# A nanobody against an Acinetobacter DUF3828 protein

The starting design is a nanobody that lays its CDR3 loop across the helices of a DUF3828 domain-containing protein from Acinetobacter, with CDR1 and the framework touching alongside. All structures here are computed, and each effect on binding reflects a prediction model's judgment of the interface rather than a measurement.

Target sequence: MKKILIACSIFFYAHSTFAAVPESYVREVERISTQYSADMKFFLRSLDPKLSQFNPQQESQFCGIVKKYVDDMYKTTDENRQYLPPSAQSMTKQNVIDKVMLSPEMQLLKKYNIQCDLK

Starting nanobody: EVQLVESGGGLVQPGGSLRLSCAASGFTSSNYYDSWVRQAPGKGLEWIGRISSGGSTKYNPSLKSLVTISRDNSKNTLYLQMNSLRAEDTATYYCARSPGPSKFFFVIWGQGTTVTVSS

The predicted pose of the binder on its target:
Amino acid sequence: MKKILIACSIFFYAHSTFAAVPESYVREVERISTQYSADMKFFLRSLDPKLSQFNPQQESQFCGIVKKYVDDMYKTTDENRQYLPPSAQSMTKQNVIDKVMLSPEMQLLKKYNIQCDLK
Amino acid sequence: EVQLVESGGGLVQPGGSLRLSCAASGFTSSNYYDSWVRQAPGKGLEWIGRISSGGSTKYNPSLKSLVTISRDNSKNTLYLQMNSLRAEDTATYYCARSPGPSKFFFVIWGQGTTVTVSS
Repeated sequence: MKKILIACSIFFYAHSTFAAVPESYVREVERISTQYSADMKFFLRSLDPKLSQFNPQQESQFCGIVKKYVDDMYKTTDENRQYLPPSAQSMTKQNVIDKVMLSPEMQLLKKYNIQCDLK
Repeated sequence: EVQLVESGGGLVQPGGSLRLSCAASGFTSSNYYDSWVRQAPGKGLEWIGRISSGGSTKYNPSLKSLVTISRDNSKNTLYLQMNSLRAEDTATYYCARSPGPSKFFFVIWGQGTTVTVSS
């Protein structure tokens, strides 16, 4: 087995398990993702099936769910950037926002012309 | 400690086939998506496809006829079958996991296994 690489400037020693990630990081991503899924599922299921647009409270609730997810996910990923492959280590908050905006629920809700300030 | 470990890479002749494996260890959620991603020398990351914990697959349309993703849940192992390999398939192949419903964020990555297609 060859051991390659890789070192970073502050590494203490070469790990044969360099690709392993702390359980605390994985659990935090799971917590954030589970919270988003639960909050969004509850929000969407509370909507009138005949709804044609959101009122201000619905817009605030929707955007708040999304912004919390974006903020929390970027923060934990940024704190754990060293565990990403080199090509992904330049990830920005805008990259997180762009990926979230591709979700099916975002495409559906875009037809109601909702604008969220996610920056 | 959570880890994904790829194996099965190596040298293969053009026209050949190869099956890569990705063994997952550590805790796990029952709801996740696993992807195969590759990086050819000097190129960016290219998504190959994914499989959900329930077995549903999706593929990069440009690679769909050449690859098959499967899993063996009793072994906690993901597979990538590649056929009709060409020199352009030379790359490092990674598996990555998105815990929870966030199928767009690959936060747990393996170290990669290198496939070289050469006569």

Numbering runs sequentially along each chain, without an antibody scheme. In CDR3, Ser102 hydrogen-bonds to target Tyr69, Phe105 lies against target Met73, Val96 and Lys99, and Val107 meets target Tyr25 and Val29. The binder's N-terminus runs beside target Ala20 and Val21. This design is the first baseline, and edits carry forward only when a variant improves on the current baseline.

## The CDR3 face

The first variant puts asparagine in place of Ser102 and aspartate in place of Val107, a pairing predicted to be strongly deleterious. No reliable pose emerges. Burying a carboxylate against target Tyr25 and Val29 is a plausible cost, although the two edits cannot be separated.

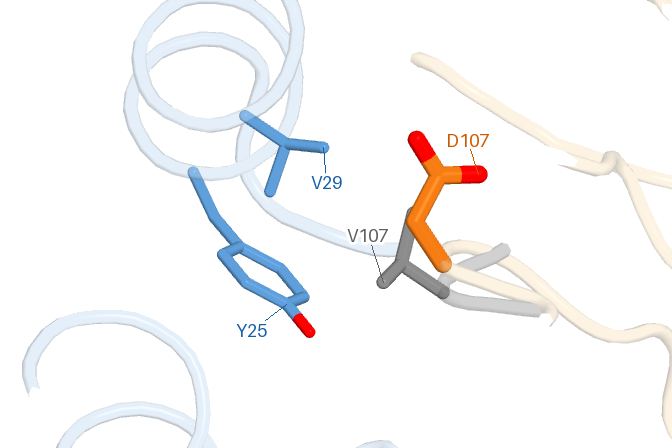
Aspartate (orange) in place of Val107 (gray), overlaid on the earlier pose beside target Tyr25 and Val29 (blue). Throughout, dashed lines are the polar contacts of just the one model drawn; the discussion ignores those that don't recur across predictions.

Tyrosine in place of Phe104, with proline in place of Ile108, is predicted to be neutral. As the binder shifts, ring 104 leaves target Ser103 and only grazes Lys99 and Leu102, while residue 108 trades target Val26 for Val21. These exchanges appear to balance, and the baseline stands.

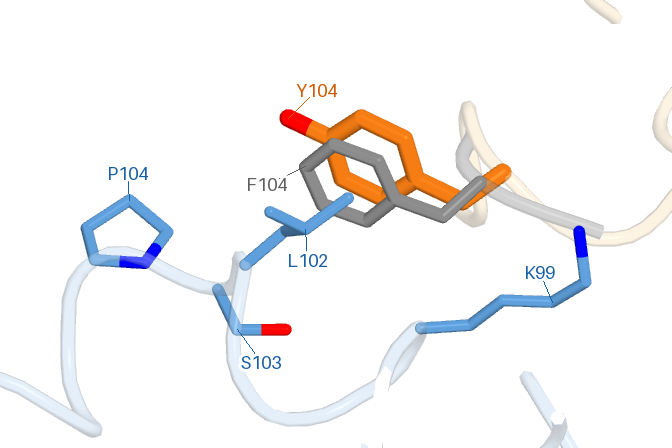
Tyrosine in place of Phe104, near target Lys99, Leu102 and Ser103.

Phenylalanine in place of Ser102 is predicted to be beneficial. The hydrogen bond to target Tyr69 gives way to a ring nestled among target Tyr36, Tyr69, Val100 and Ser103. The pose adjusts, costing binder Val2 its backbone hydrogen bond to target Val21, but filling this largely nonpolar hollow seems to outweigh both lost bonds. This variant becomes the baseline.

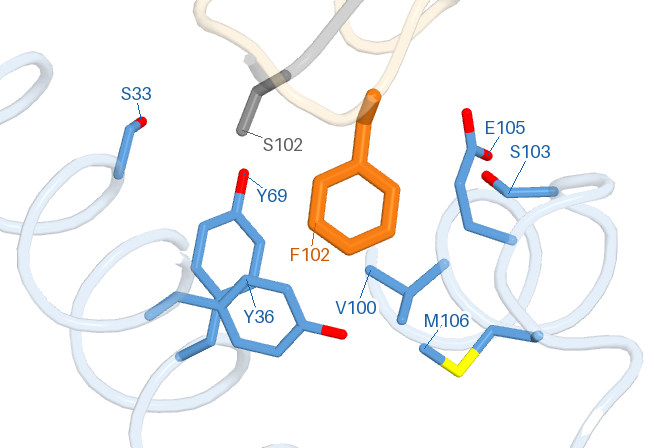
Phenylalanine in place of Ser102, among target Tyr36, Tyr69, Val100 and Ser103.

With isoleucine in place of Val107, the predicted effect is strongly deleterious. The residue keeps its backbone hydrogen bond to target Tyr25 and its contacts with Val29 and Thr77, and adds packing against Tyr25 and Met73. These contacts do not explain the penalty.

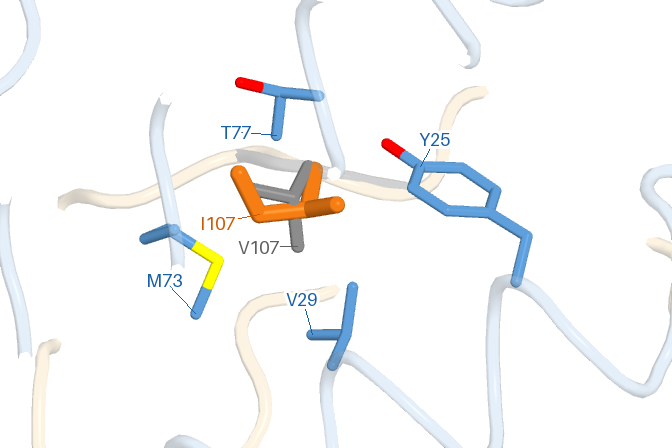
Isoleucine in place of Val107, beside target Tyr25, Val29, Met73 and Thr77.

## CDR1 and the approach to the CDR3 tip

Asparagine in place of Gly100 and lysine in place of Pro101 are together predicted to be deleterious. Asparagine merely brushes target Ser33, and lysine finds no lasting partner where proline rested on target Tyr36. The binder also shifts and loses CDR1 contacts with target Val26 and Glu30, which may contribute.

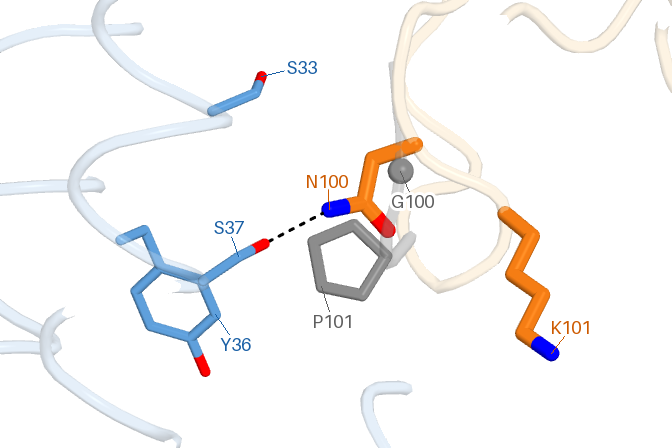
Asparagine and lysine in place of Gly100 and Pro101, near target Ser33, Tyr36 and Ser37.

In CDR1, histidine in place of Phe27 is predicted to be deleterious. Phenylalanine leans on target Val26, whereas histidine only skims Glu23, and binder Thr28 loses its hydrogen bond to target Glu30. The more polar ring is probably a poorer partner for valine.

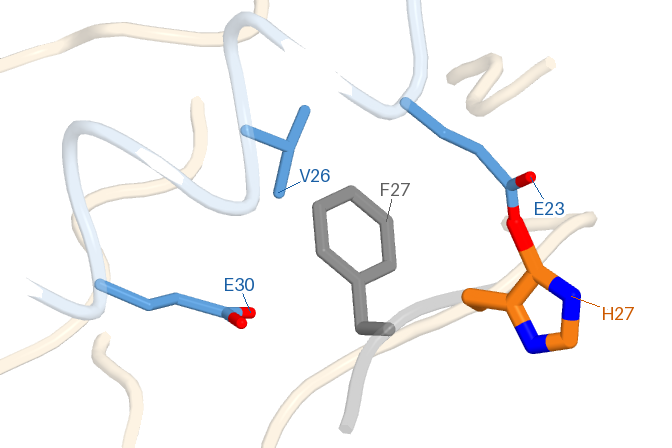
Histidine in place of Phe27, near target Glu23, Val26 and Glu30.

For serine in place of Pro101, the prediction is neutral. Packing against target Tyr36 gives way to glancing contact with Ser37 and Glu105, while binder Phe104 and Ile108 gain contacts that may compensate. Proline seems dispensable here, though the baseline keeps it.

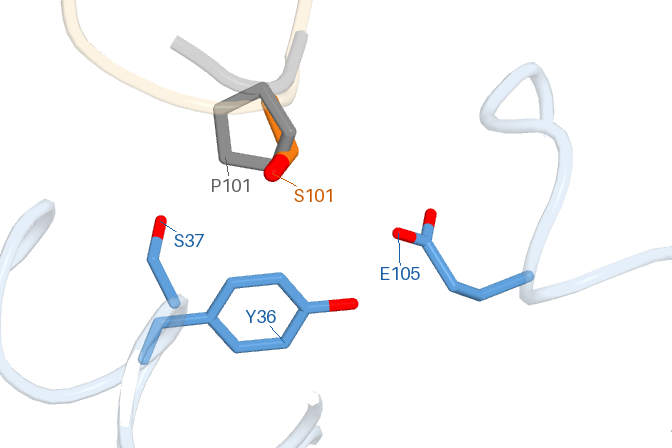
Serine in place of Pro101, near target Tyr36, Ser37 and Glu105.

A variant with isoleucine in place of Ser29 and aspartate in place of Gly100 is predicted to be deleterious. Aspartate hydrogen-bonds to target Ser33 and Tyr69, where glycine made little contact. Isoleucine reaches target Val26 but lacks the serine's backbone bond to Glu30. In the altered pose, binder Val2 and Phe27 both leave target Val26, a loss the new bonds apparently cannot repay.

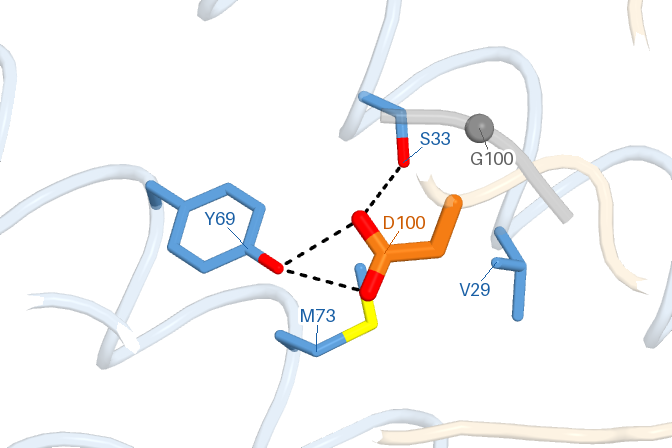
Aspartate in place of Gly100, near target Ser33 and Tyr69, with the old binder overlaid on the new pose.

Combining alanine in place of Lys58 with aspartate in place of Phe102 is predicted to be deleterious. Position 58, in CDR2, has no persistent target contact in either form. Aspartate hydrogen-bonds to target Ser33 and Tyr69 but gives up the ring's packing with Tyr36, Val100 and Ser103, and the binder moves. Emptying that hollow is the likelier cause.

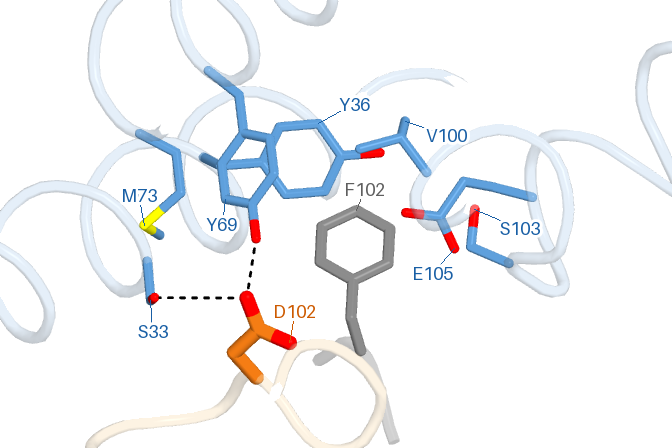
Aspartate in place of Phe102, among target Ser33, Tyr36, Tyr69 and Val100.

## The flanks of CDR3

Threonine in place of Pro99, together with phenylalanine in place of Val107, is predicted to be beneficial. Threonine sits more loosely than proline against target Val29 and Ser33. Residue 107 loses its backbone bond to target Tyr25 and its contact with Thr77, but spreads over Tyr25, Val26 and Val29. A flat ring may suit this nonpolar patch, although neither edit is tested alone. Both enter the baseline.

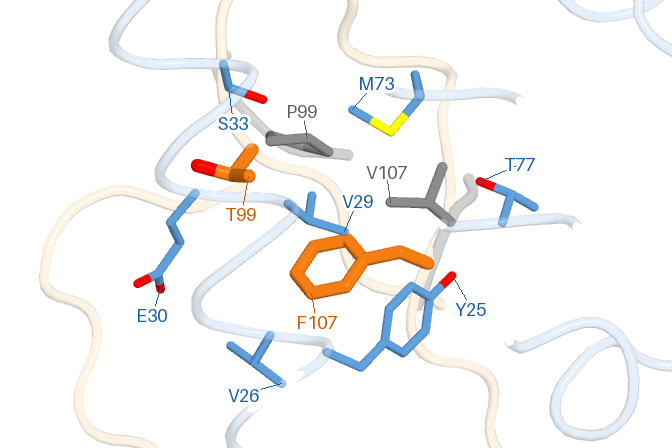
Threonine and phenylalanine in place of Pro99 and Val107, along target Tyr25, Val26, Val29 and Ser33.

With leucine in place of Phe104 and aspartate in place of Phe107, the prediction is strongly deleterious. The binder cannot be placed with confidence. Phe104 only grazes target Lys99 in the baseline, so suspicion falls on exchanging the well-packed ring at 107 for a charge.

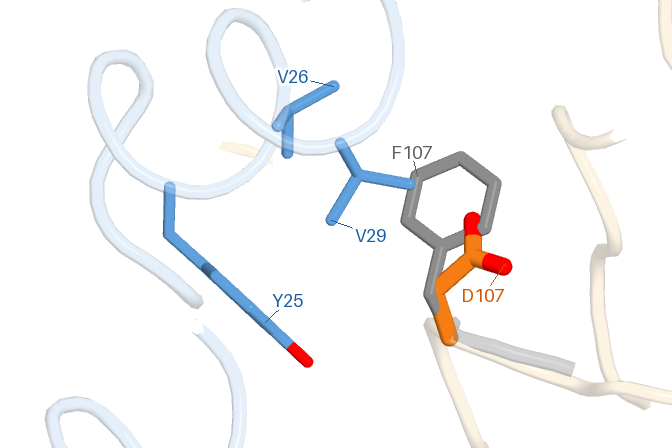
Aspartate in place of Phe107, with target Tyr25, Val26 and Val29.

Glycine in place of Thr99 is predicted to be strongly deleterious. Only faint contacts with target Val29 and Glu30 disappear, too little to explain the result. The pose shifts, and glycine's backbone freedom may leave the loop less well organized.

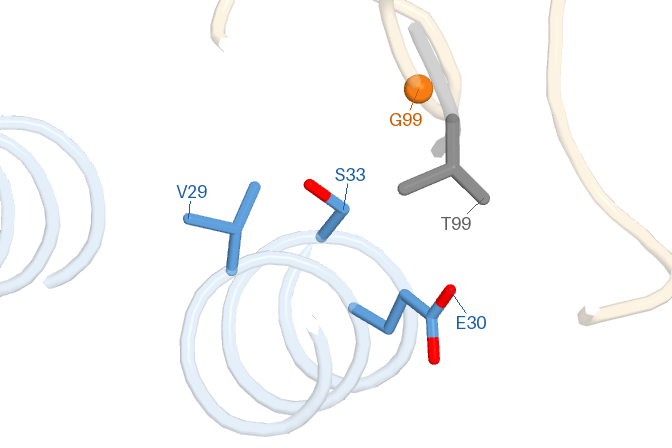
Glycine in place of Thr99, near target Val29, Glu30 and Ser33.

Alanine in place of Thr99 and glycine in place of Phe104 are jointly predicted to be beneficial. Both positions stay in light contact, 99 with target Val29 and Ser33, and 104 with target Lys99. Binder Pro101 now reaches target Tyr69, suggesting that trimming one or both side chains lets the loop settle. The pair is carried forward.

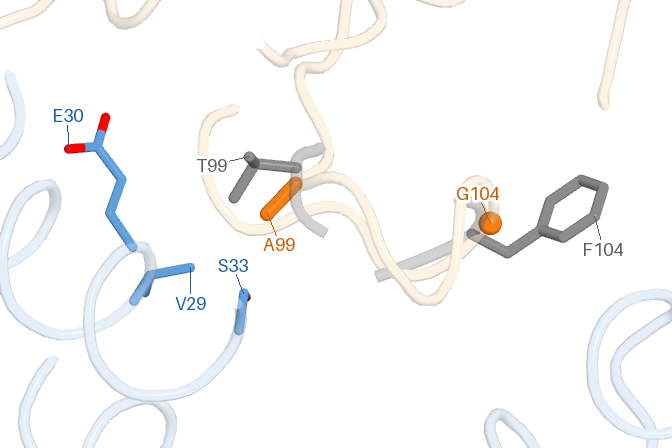
Alanine and glycine in place of Thr99 and Phe104, with target Val29, Glu30 and Ser33.

## Around target Tyr69 and Met73

A variant carrying glutamine in place of Pro101 and isoleucine in place of Phe106 is predicted to be strongly deleterious. It yields no dependable pose. In the baseline, the proline fits against target Ser33, Tyr36 and Tyr69, while Phe106 hardly reaches target Leu84. Lost packing or a changed loop shape could be responsible.

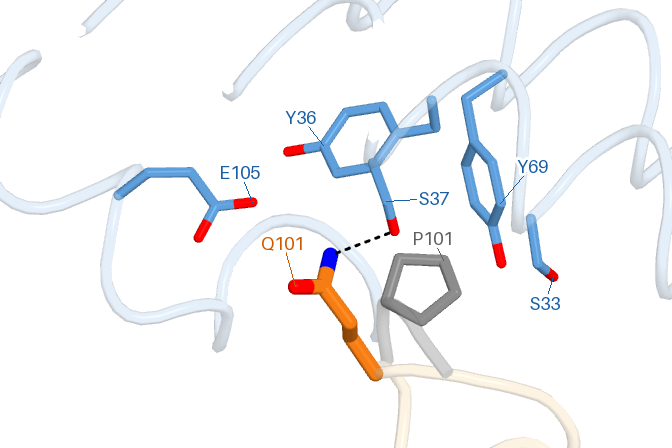
Glutamine in place of Pro101, with target Ser33, Tyr36 and Tyr69.

For tyrosine in place of Phe102, the predicted effect is strongly deleterious. The ring stays in its hollow and gains a hydrogen bond to target Tyr36, but loses contact with target Glu105 and Met106. The hydroxyl may crowd the site or cost more to bury than its bond returns.

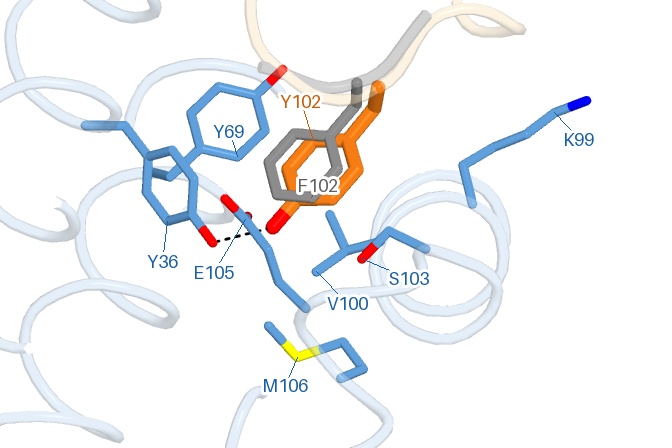
Tyrosine in place of Phe102, among target Tyr36, Tyr69, Glu105 and Met106.

Methionine in place of Phe105 is predicted to be beneficial. It touches the same target residues, Met73, Val96 and Lys99, while binder Pro101 loses target Tyr69, so the contacts offer no clear reason. A flexible nonpolar chain may follow this surface better than a rigid ring. Methionine joins the baseline.

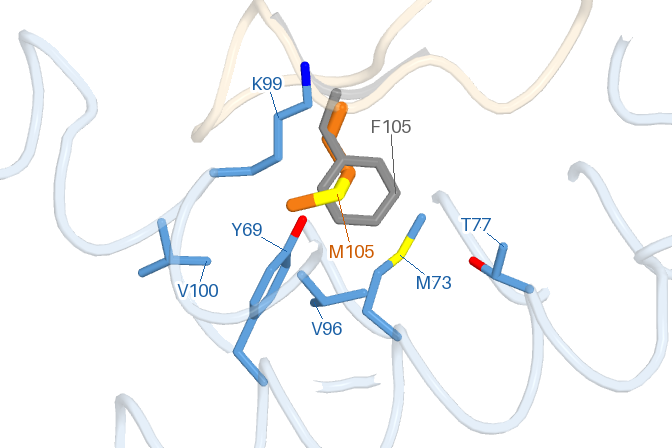
Methionine in place of Phe105, beside target Met73, Val96 and Lys99.

Aspartate in place of Met105 is predicted to be strongly deleterious. It hydrogen-bonds to target Tyr69 and still touches Lys99, but no longer reaches Met73 or Val96. Binder Phe102 also loses target Met106. A short, charged side chain seems a poor substitute for nonpolar packing.

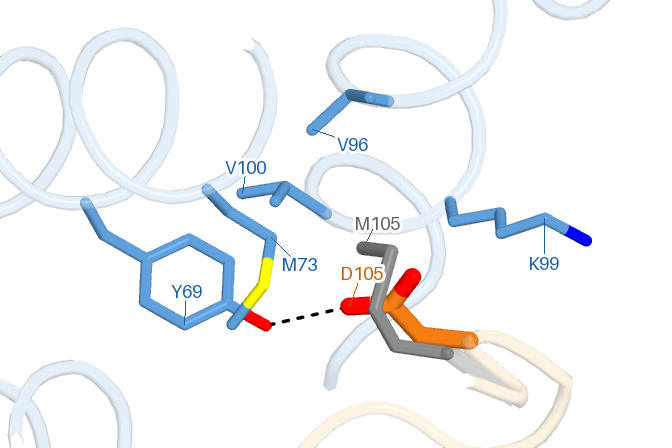
Aspartate in place of Met105, near target Tyr69, Met73, Val96 and Lys99.

With serine in place of Phe102, the prediction is strongly deleterious. Serine restores the hydrogen bond to target Tyr69 and touches Lys99 and Val100, but leaves Tyr36, Ser103 and Met106. Binder Met105 also parts from target Met73, suggesting that the ring helps seat its neighbors.

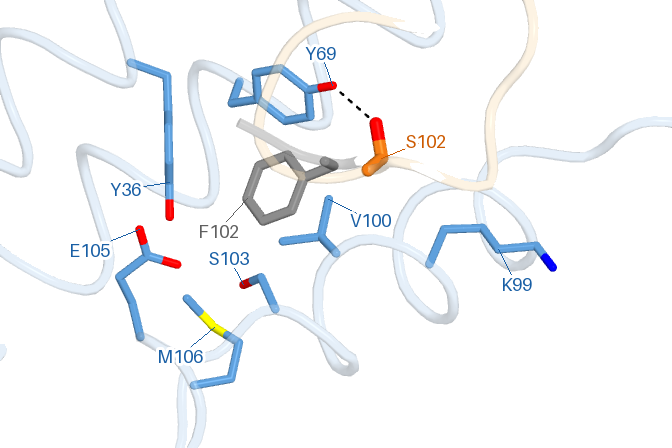
Serine in place of Phe102, among target Tyr36, Tyr69, Val100 and Met106.

## The interface as a whole

The best design carries Ala99, Phe102, Gly104, Met105 and Phe107, and its predicted binding is far better than that of the start.

Final sequence: EVQLVESGGGLVQPGGSLRLSCAASGFTSSNYYDSWVRQAPGKGLEWIGRISSGGSTKYNPSLKSLVTISRDNSKNTLYLQMNSLRAEDTATYYCARSAGPFKGMFFIWGQGTTVTVSS

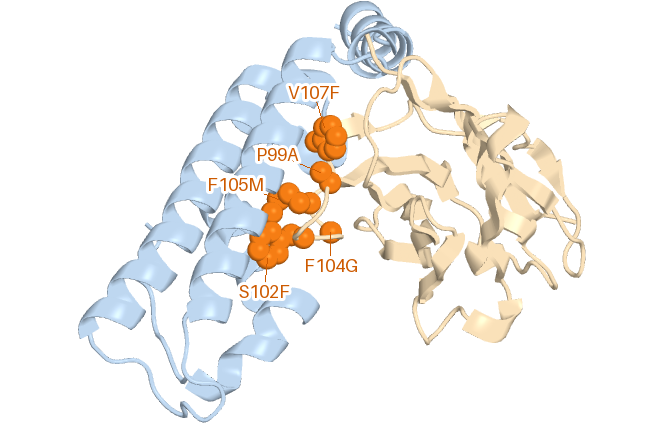
The final complex, with the target pale blue, the binder pale orange and side chains that differ from the start as orange spheres.

The predictions favor three nonpolar anchors in CDR3. Position 102 prefers phenylalanine in the hollow lined by target Tyr36, Tyr69, Val100 and Met106. Position 105 prefers methionine against target Met73, Val96 and Lys99. At 107, phenylalanine covers target Tyr25, Val26 and Val29, though its support comes from a paired edit. Around these anchors, the framework holds target Ala20 and Val21 on one hand and Leu84, Pro85 and Ser87 on the other.

The lightly engaged binder positions 99 and 104 do well with alanine and glycine as a pair. The predictions disfavor glycine at 99, isoleucine at 107 and designs with aspartate at any anchor. Above all, they favor keeping close nonpolar packing over trading it for a hydrogen bond, even when the edit adds only a hydroxyl to Phe102.